Engineer: The binder covers a stretch of beta strands and neighbouring loops, where exposed hydrophobic side chains lie beside charged ones. The target is a DUF4279 domain-containing protein from Pseudomonadota, and the binder is a helical minibinder of 66 residues.

Target sequence: MTAAASASFLNLDLELDAASDLAPLAQHLKGRVFILFCGPTDSGFRLALEALTKGRLNSDPKACTDHLLDILETLPSALMQAWQSCTSRVFDYGFDGGLESPPIHMTLPSSTLARAARLGLDFRITVYPFREHSDE

Starting binder sequence: MISFERFRKSAPKVARFMGYDEEAIISFLGDSDRVKQYPKLIAEVESASSAEEAVEIVMRFLRSKR

Analyst: The hydrophobic part includes the target's Phe34, Leu36 and Phe37, with its Asp13, Glu15, Arg46, Glu50 and Asp92 nearby. The binder meets this surface mainly through helix 1, with some contact from helices 2 and 5. All structures and effects on binding here come from a predictive model, and none from a laboratory measurement.

Engineer: The binder's Phe28, in helix 2, makes no lasting contact with the target. What does Phe28Leu do?

Analyst: The variant is far superior by the score and becomes the best design so far. Leu28 also stays off the target, but the binder's Ser10 gains a hydrogen bond to the target's Asn11 and contact with its Leu36. The effect may be indirect, with altered packing inside the binder adjusting helix 1.

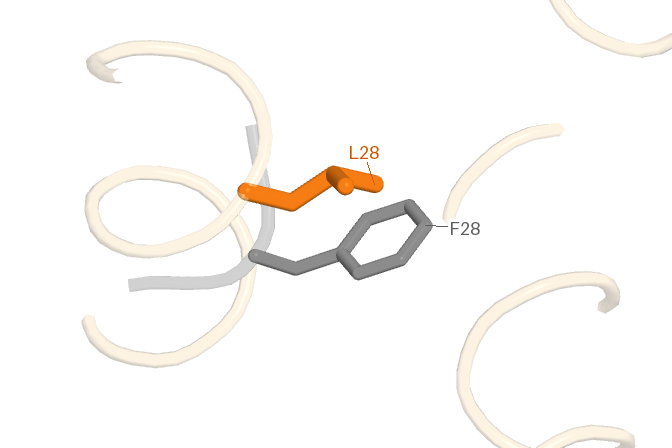
Phe28Leu is shown with the old side chain gray and the new one orange; target residues, blue in close-ups, are too distant to appear here. Each close-up shows one of several predicted models, with close polar atoms joined by dashes; the text counts only contacts that most of the models share.

Engineer: Val14, in the binder's helix 1, rests against the target's Leu36. How does Val14Thr fare?

Analyst: It is superior by the score and is carried forward. Thr14 still touches Leu36 and adds a hydrogen bond to its backbone. The binder's Lys13 also reaches that leucine, while Ser10 loses its hydrogen bonds to the target's Asn11 and Glu50. Threonine probably suits the site because it offers a hydroxyl within valine's compact shape.

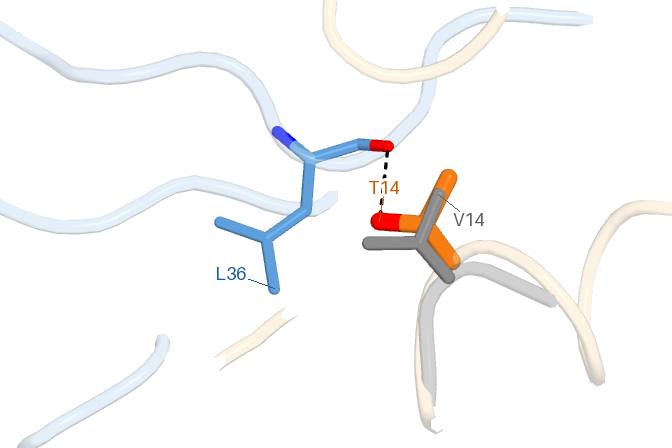
Val14Thr is shown beside the target's Leu36.

Engineer: The binder's Lys13 forms salt bridges with the target's Asp13, Glu15 and Asp92, touches Leu36 and sits near the like-charged Arg124. What about Lys13Tyr?

Analyst: By the score it is far inferior, so lysine stays. The variant cannot be placed reliably on the target, leaving its contacts unknown. The likely cause is the loss of a positive charge facing an acidic cluster.

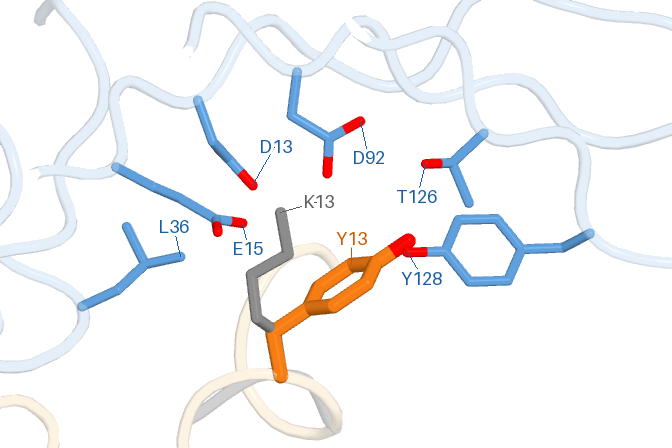
Lys13Tyr is laid onto the earlier design's pose, near the target's Asp13, Glu15, Leu36 and Asp92.

Engineer: Take Ser10His/Thr14Val/Phe17Asp/Met18Leu, all in helix 1. Ser10 and Thr14 contact the target's Leu36, Phe17 lies against its Glu15, Phe37, Arg46 and Ala48, and Met18 meets its Phe37.

Analyst: That combination is far inferior by the score and is dropped. No dependable bound arrangement emerges. Removing the Thr14 hydroxyl and replacing an aromatic ring with a charge could both hurt, but this variant cannot apportion the blame.

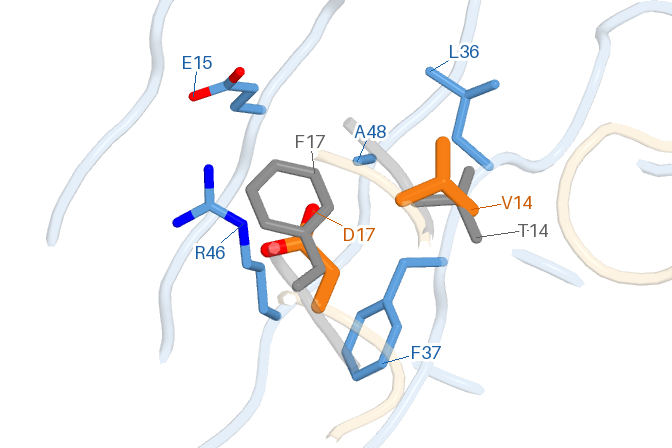
Phe17Asp and Thr14Val appear with the target's Glu15, Leu36, Phe37, Arg46 and Ala48.

Engineer: What about Arg6Ile/Lys9Ile/Ser32Arg/Glu52Gln? In helix 1, Arg6 touches the target's Phe34 and Leu52, pairs with Glu50 and hydrogen bonds to the backbone of its Ala51 and Thr53, while Lys9 grazes its Leu10 and Asn11. The binder's Ser32, in helix 3, has no stable contact. Its Glu52, in helix 5, meets the target's Phe37 and hydrogen bonds to the Cys38 backbone.

Analyst: This variant is superior by the score, and all four substitutions enter the best design so far. Ile6 sits against the target's Phe34 and Leu57, and Ile9 brushes its Asn11 and Leu57. Arg32 stays clear of the target, and Gln52 keeps the glutamate's contacts. Hydrophobic packing may more than repay the lost polar bonds, though no single substitution can be credited.

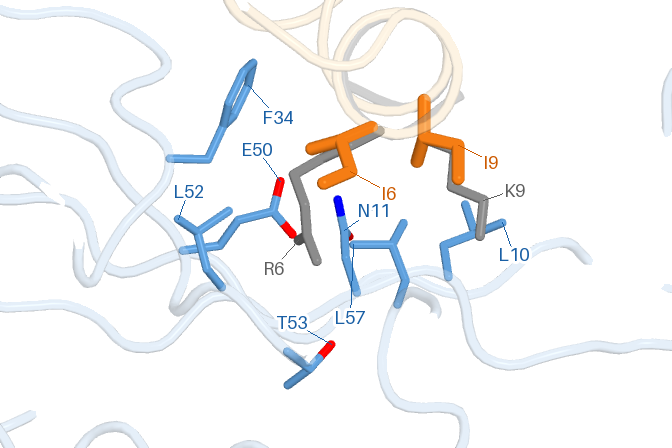
Arg6Ile and Lys9Ile are shown with the target's Asn11, Phe34, Glu50, Leu52 and Leu57.

Engineer: Ile26, in the binder's helix 2, leans on the target's Arg131. What happens with Ile26Tyr?

Analyst: The two designs are about level by the score, and isoleucine remains. Tyr26 lies against the same arginine, so the larger ring seems to add nothing useful.

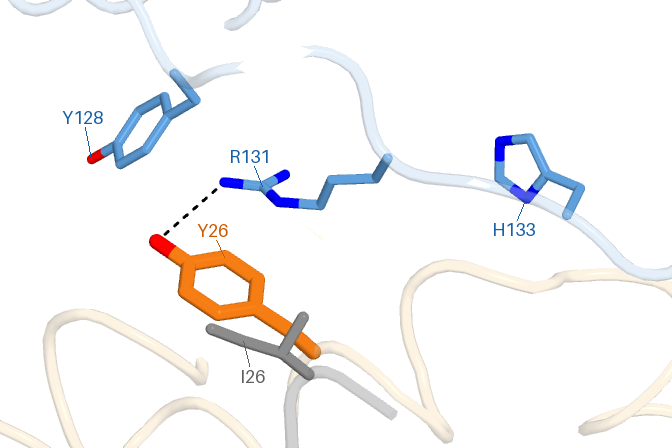
Ile26Tyr is drawn with the target's Tyr128, Arg131 and His133.

Engineer: And Met18Tyr, where the binder's methionine contacts the target's Phe37?

Analyst: It is inferior by the score and is set aside. Tyr18 still meets Phe37, but the binder's Gln52 loses both that ring and its bond to the Cys38 backbone. The binder's Phe17 loses the target's Glu15, while Ile9 settles closer to the target's Asn11. The rigid tyrosine may crowd neighbours that flexible methionine accommodates.

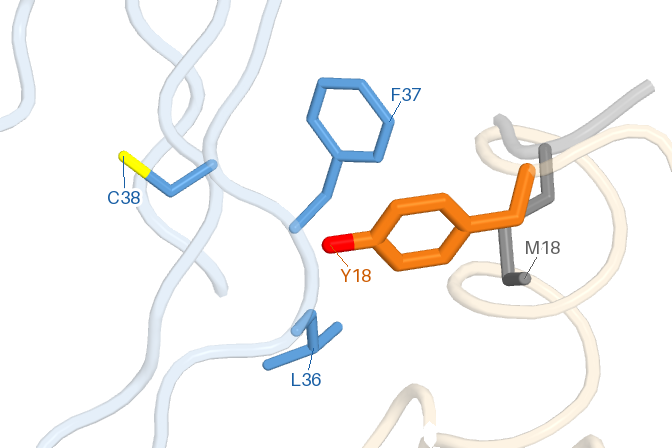
Met18Tyr appears beside the target's Leu36, Phe37 and Cys38.

Engineer: In the best design so far, Ser10 touches the target's Leu36 and again hydrogen bonds to its Glu50. How does Ser10His compare?

Analyst: By the score it is inferior, so serine is kept. His10 hydrogen bonds to the target's Asn11 and Glu50 and presses against Phe34, Leu36 and Glu50. These richer contacts do not explain the result; fitting a bulky polar ring here may carry a cost.

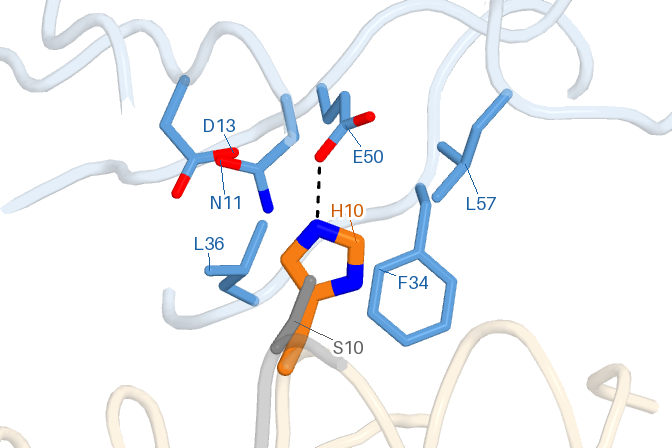
Ser10His is shown among the target's Asn11, Phe34, Leu36 and Glu50.

Engineer: Back at the binder's Ile26, against the target's Arg131, what does Ile26Asp give?

Analyst: The result is essentially unchanged by the score, and the substitution is not adopted. Asp26 makes no persistent contact, despite carrying the opposite charge to Arg131. That suggests the isoleucine's contact contributes little.

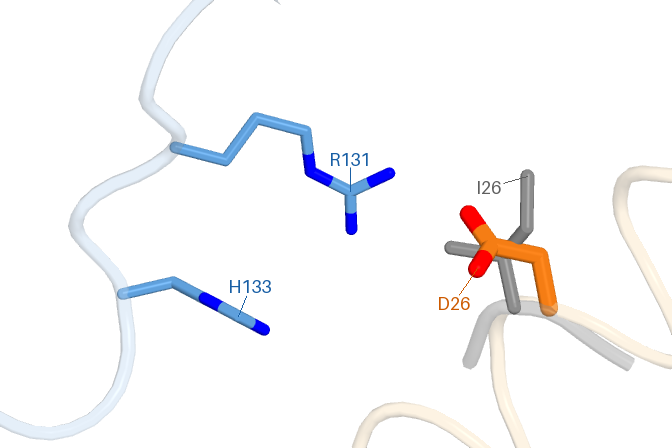
Ile26Asp is drawn near the target's Arg131 and His133.

Engineer: The binder's Phe17 covers the target's Glu15, Phe37, Arg46 and Ala48. What does Phe17Asp do alone?

Analyst: It is far inferior by the score, and phenylalanine stays. Asp17 touches Phe37 and forms a salt bridge with Arg46, but loses Glu15 and Ala48. The binder shifts, its Ala51 and Gln52 making backbone hydrogen bonds with the target's Ile35 and Leu36, while its Phe7 and Lys13 leave the target's Phe34 and Leu36, respectively. The new polar bonds apparently cannot replace broad nonpolar coverage.

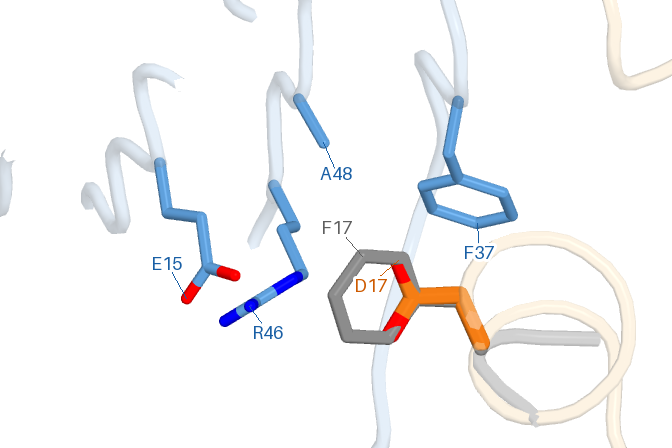
Phe17Asp appears with the target's Glu15, Phe37, Arg46 and Ala48.

Engineer: Consider Ile9Thr/Glu23Asn/Ile26Lys/Arg32Lys. The binder's Ile9 brushes the target's Asn11 and Leu57, Glu23 grazes the target's Arg131, Ile26 rests on that arginine, and Arg32 has no regular partner.

Analyst: The variant is inferior by the score, and none of it is kept. Thr9, Asn23 and Lys32 hold no contacts, and Lys26 brings a positive charge near Arg131. The binder moves, and its Lys13 trades the target's Glu15 and Asp92 for Glu50, also drawing away from Arg124. Repulsion at Lys26 or the rearranged salt bridges could be responsible, but the substitutions are not separated.

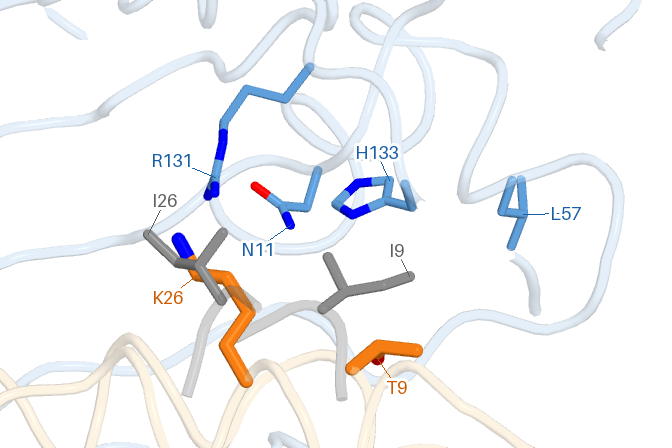
Ile26Lys and Ile9Thr are shown with the target's Asn11, Leu57, Arg131 and His133.

Engineer: What about Phe17Met, replacing the ring that lies over the target's Glu15, Phe37, Arg46 and Ala48?

Analyst: It roughly ties by the score, so Phe17 remains. Met17 reaches the same target residues. A long nonpolar side chain seems sufficient here, even without an aromatic ring.

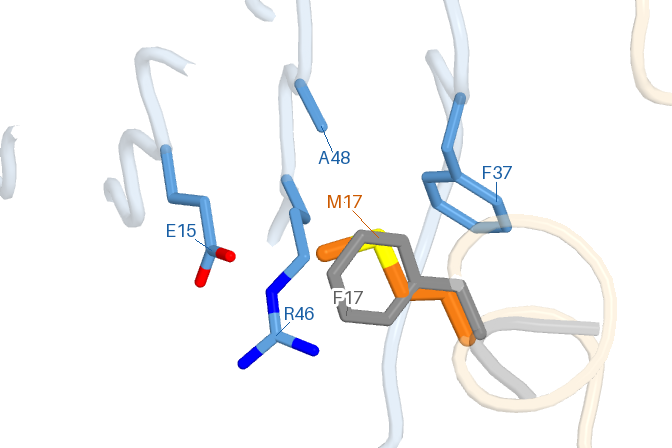
Phe17Met is drawn against the target's Glu15, Phe37, Arg46 and Ala48.

Engineer: The binder's Gln52 touches the target's Phe37 and hydrogen bonds to the backbone of Cys38. How does Gln52Arg do?

Analyst: Arginine is inferior by the score and is not retained. Arg52 preserves the hydrogen bond but no longer lies against Phe37. Glutamate and glutamine both make that contact, so their shared length probably fits this spot better.

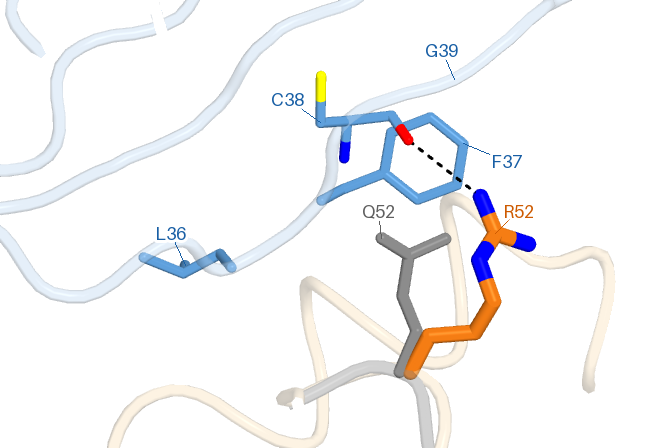
Gln52Arg appears beside the target's Leu36, Phe37, Cys38 and Gly39.

Engineer: The binder's Ile6 sits against the target's Phe34 and Leu57. What follows from Ile6Trp?

Analyst: By the score the variant is far inferior, leaving isoleucine in place. Trp6 contacts the target's Leu52 instead, and the binder's Phe7 also loses Phe34. The large indole probably cannot fit where isoleucine does, and so disturbs the packing around that target ring.

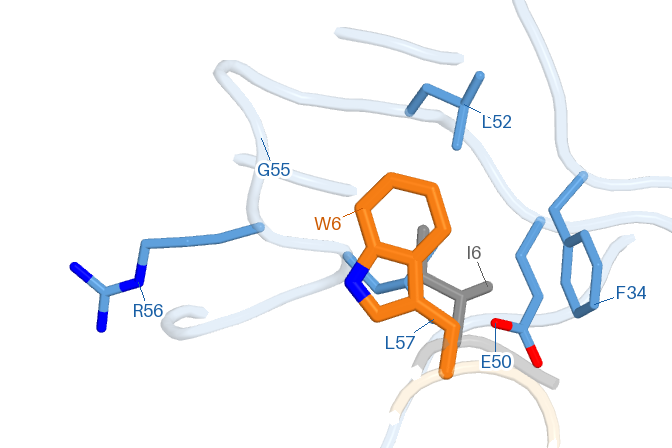
Ile6Trp is shown with the target's Phe34, Glu50, Leu52 and Leu57.

Engineer: The binder's Thr14 both touches the target's Leu36 and bonds to its backbone. What about Thr14Arg?

Analyst: It is far inferior by the score, and threonine stays. The prediction offers no trustworthy placement from which to read contacts. Since valine and threonine both fit, a long charged side chain probably lacks room so close to the strand.

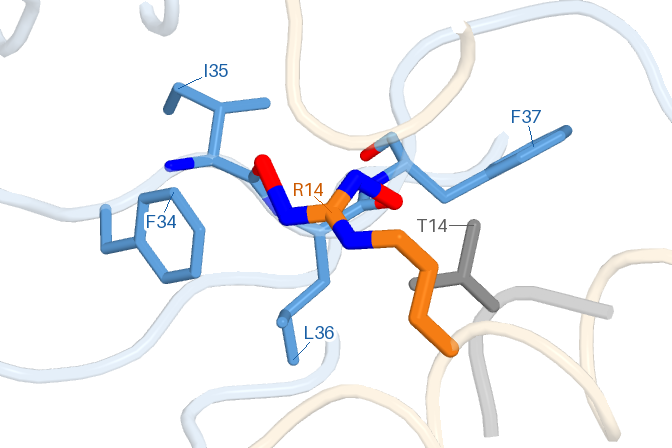
Thr14Arg is drawn with the target's Phe34, Ile35, Leu36 and Phe37.

Engineer: How does Phe17Ile compare, given the phenylalanine's contacts with the target's Glu15, Phe37, Arg46 and Ala48?

Analyst: It comes out inferior by the score and is dropped. Ile17 keeps Phe37 and Arg46 but misses Glu15 and Ala48, while the binder's Ser10 picks up the target's Phe34. Set beside methionine, this suggests that reach matters as well as hydrophobicity.

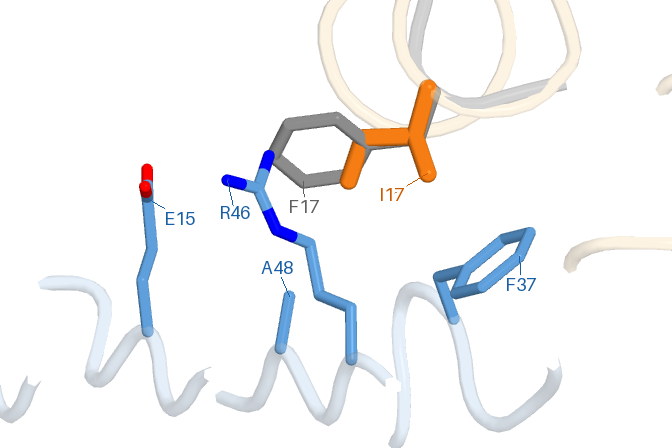
Phe17Ile appears near the target's Glu15, Phe37, Arg46 and Ala48.

Engineer: And Ile26Glu, at the binder's contact with the target's Arg131?

Analyst: The variant is comparable by the score, so Ile26 stays. Glu26 only skims the arginine. With tyrosine and aspartate also making little difference, this position looks tolerant.

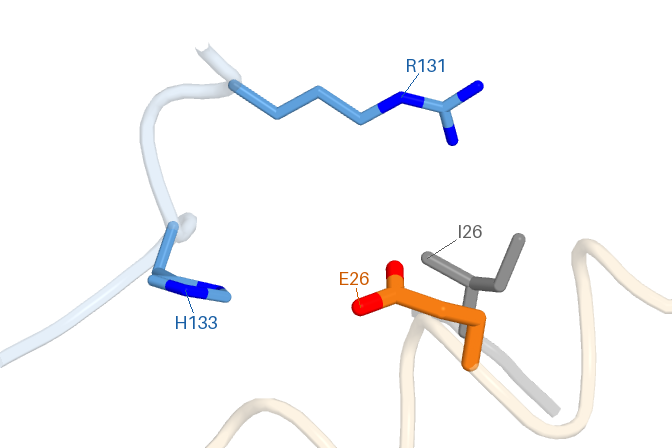
Ile26Glu is shown beside the target's Arg131 and His133.

Engineer: What does Ile9Arg/Lys13Tyr/Phe17Met/Glu23Asp do? The binder's Ile9 lightly touches the target's Asn11 and Leu57, and Lys13 meets its acidic cluster and Leu36. Phe17 covers its Glu15, Phe37, Arg46 and Ala48, and Glu23 grazes its Arg131.

Analyst: The combination is far inferior by the score and is discarded. In a shifted pose, Arg9 brushes the target's Leu10, Tyr13 touches its Leu36 and Ala48 and hydrogen bonds to Arg46, Met17 keeps only Phe37, and Asp23 has no partner. The binder's Phe7 and Ile26 lose their contacts, while its Ala51 gains a backbone bond to the target's Ile35. Lys13Tyr is the likeliest cause, since it is very damaging alone, though the others may contribute.

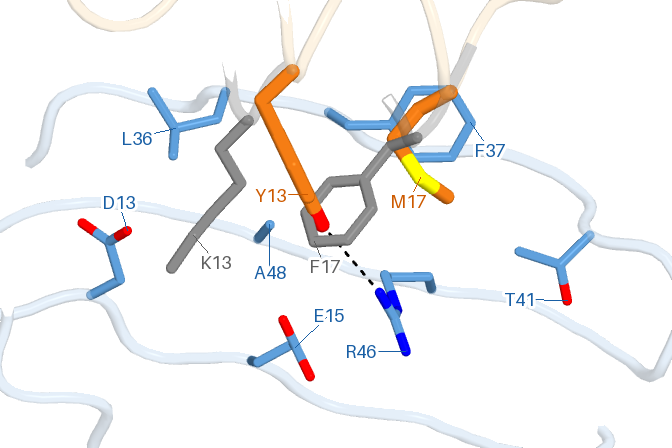
Lys13Tyr and Phe17Met are drawn with the target's Asp13, Glu15, Leu36, Phe37, Arg46 and Ala48.

Engineer: Which design is best overall?

Analyst: The one carrying Arg6Ile/Lys9Ile/Val14Thr/Phe28Leu/Ser32Arg/Glu52Gln. It is far superior to the start by the score, and its interface is predicted with confidence.

Final binder sequence: MISFEIFRISAPKTARFMGYDEEAIISLLGDRDRVKQYPKLIAEVESASSAQEAVEIVMRFLRSKR

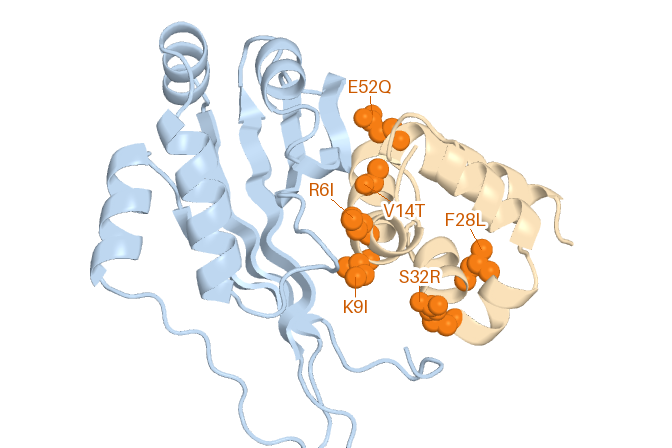
The whole final complex is shown with the target pale blue, the binder pale orange and the side chains that differ from the start as orange spheres.

Engineer: What does this target want from a binder?

Analyst: The predictions favor an interface carried by helix 1. They favor lysine at binder position 13, facing the target's Asp13, Glu15 and Asp92, and a compact threonine at 14, bonded to the backbone of the target's Leu36. Position 17 suits a nonpolar side chain with reach, phenylalanine or methionine, spanning the target's Glu15, Phe37, Arg46 and Ala48.

Around these, they favor isoleucine over tryptophan at 6, beside the target's Phe34, and a small serine at 10. Flexible methionine at 18 and glutamine at 52 share the target's Phe37. Away from the interface, leucine is strongly preferred to phenylalanine at 28, while 26 accepts varied side chains. For predicted binding, avoid tyrosine in place of the charge at 13, aspartate or isoleucine at 17, and bulkier side chains at 10, 14, 18 and 52, even when they bring new hydrogen bonds.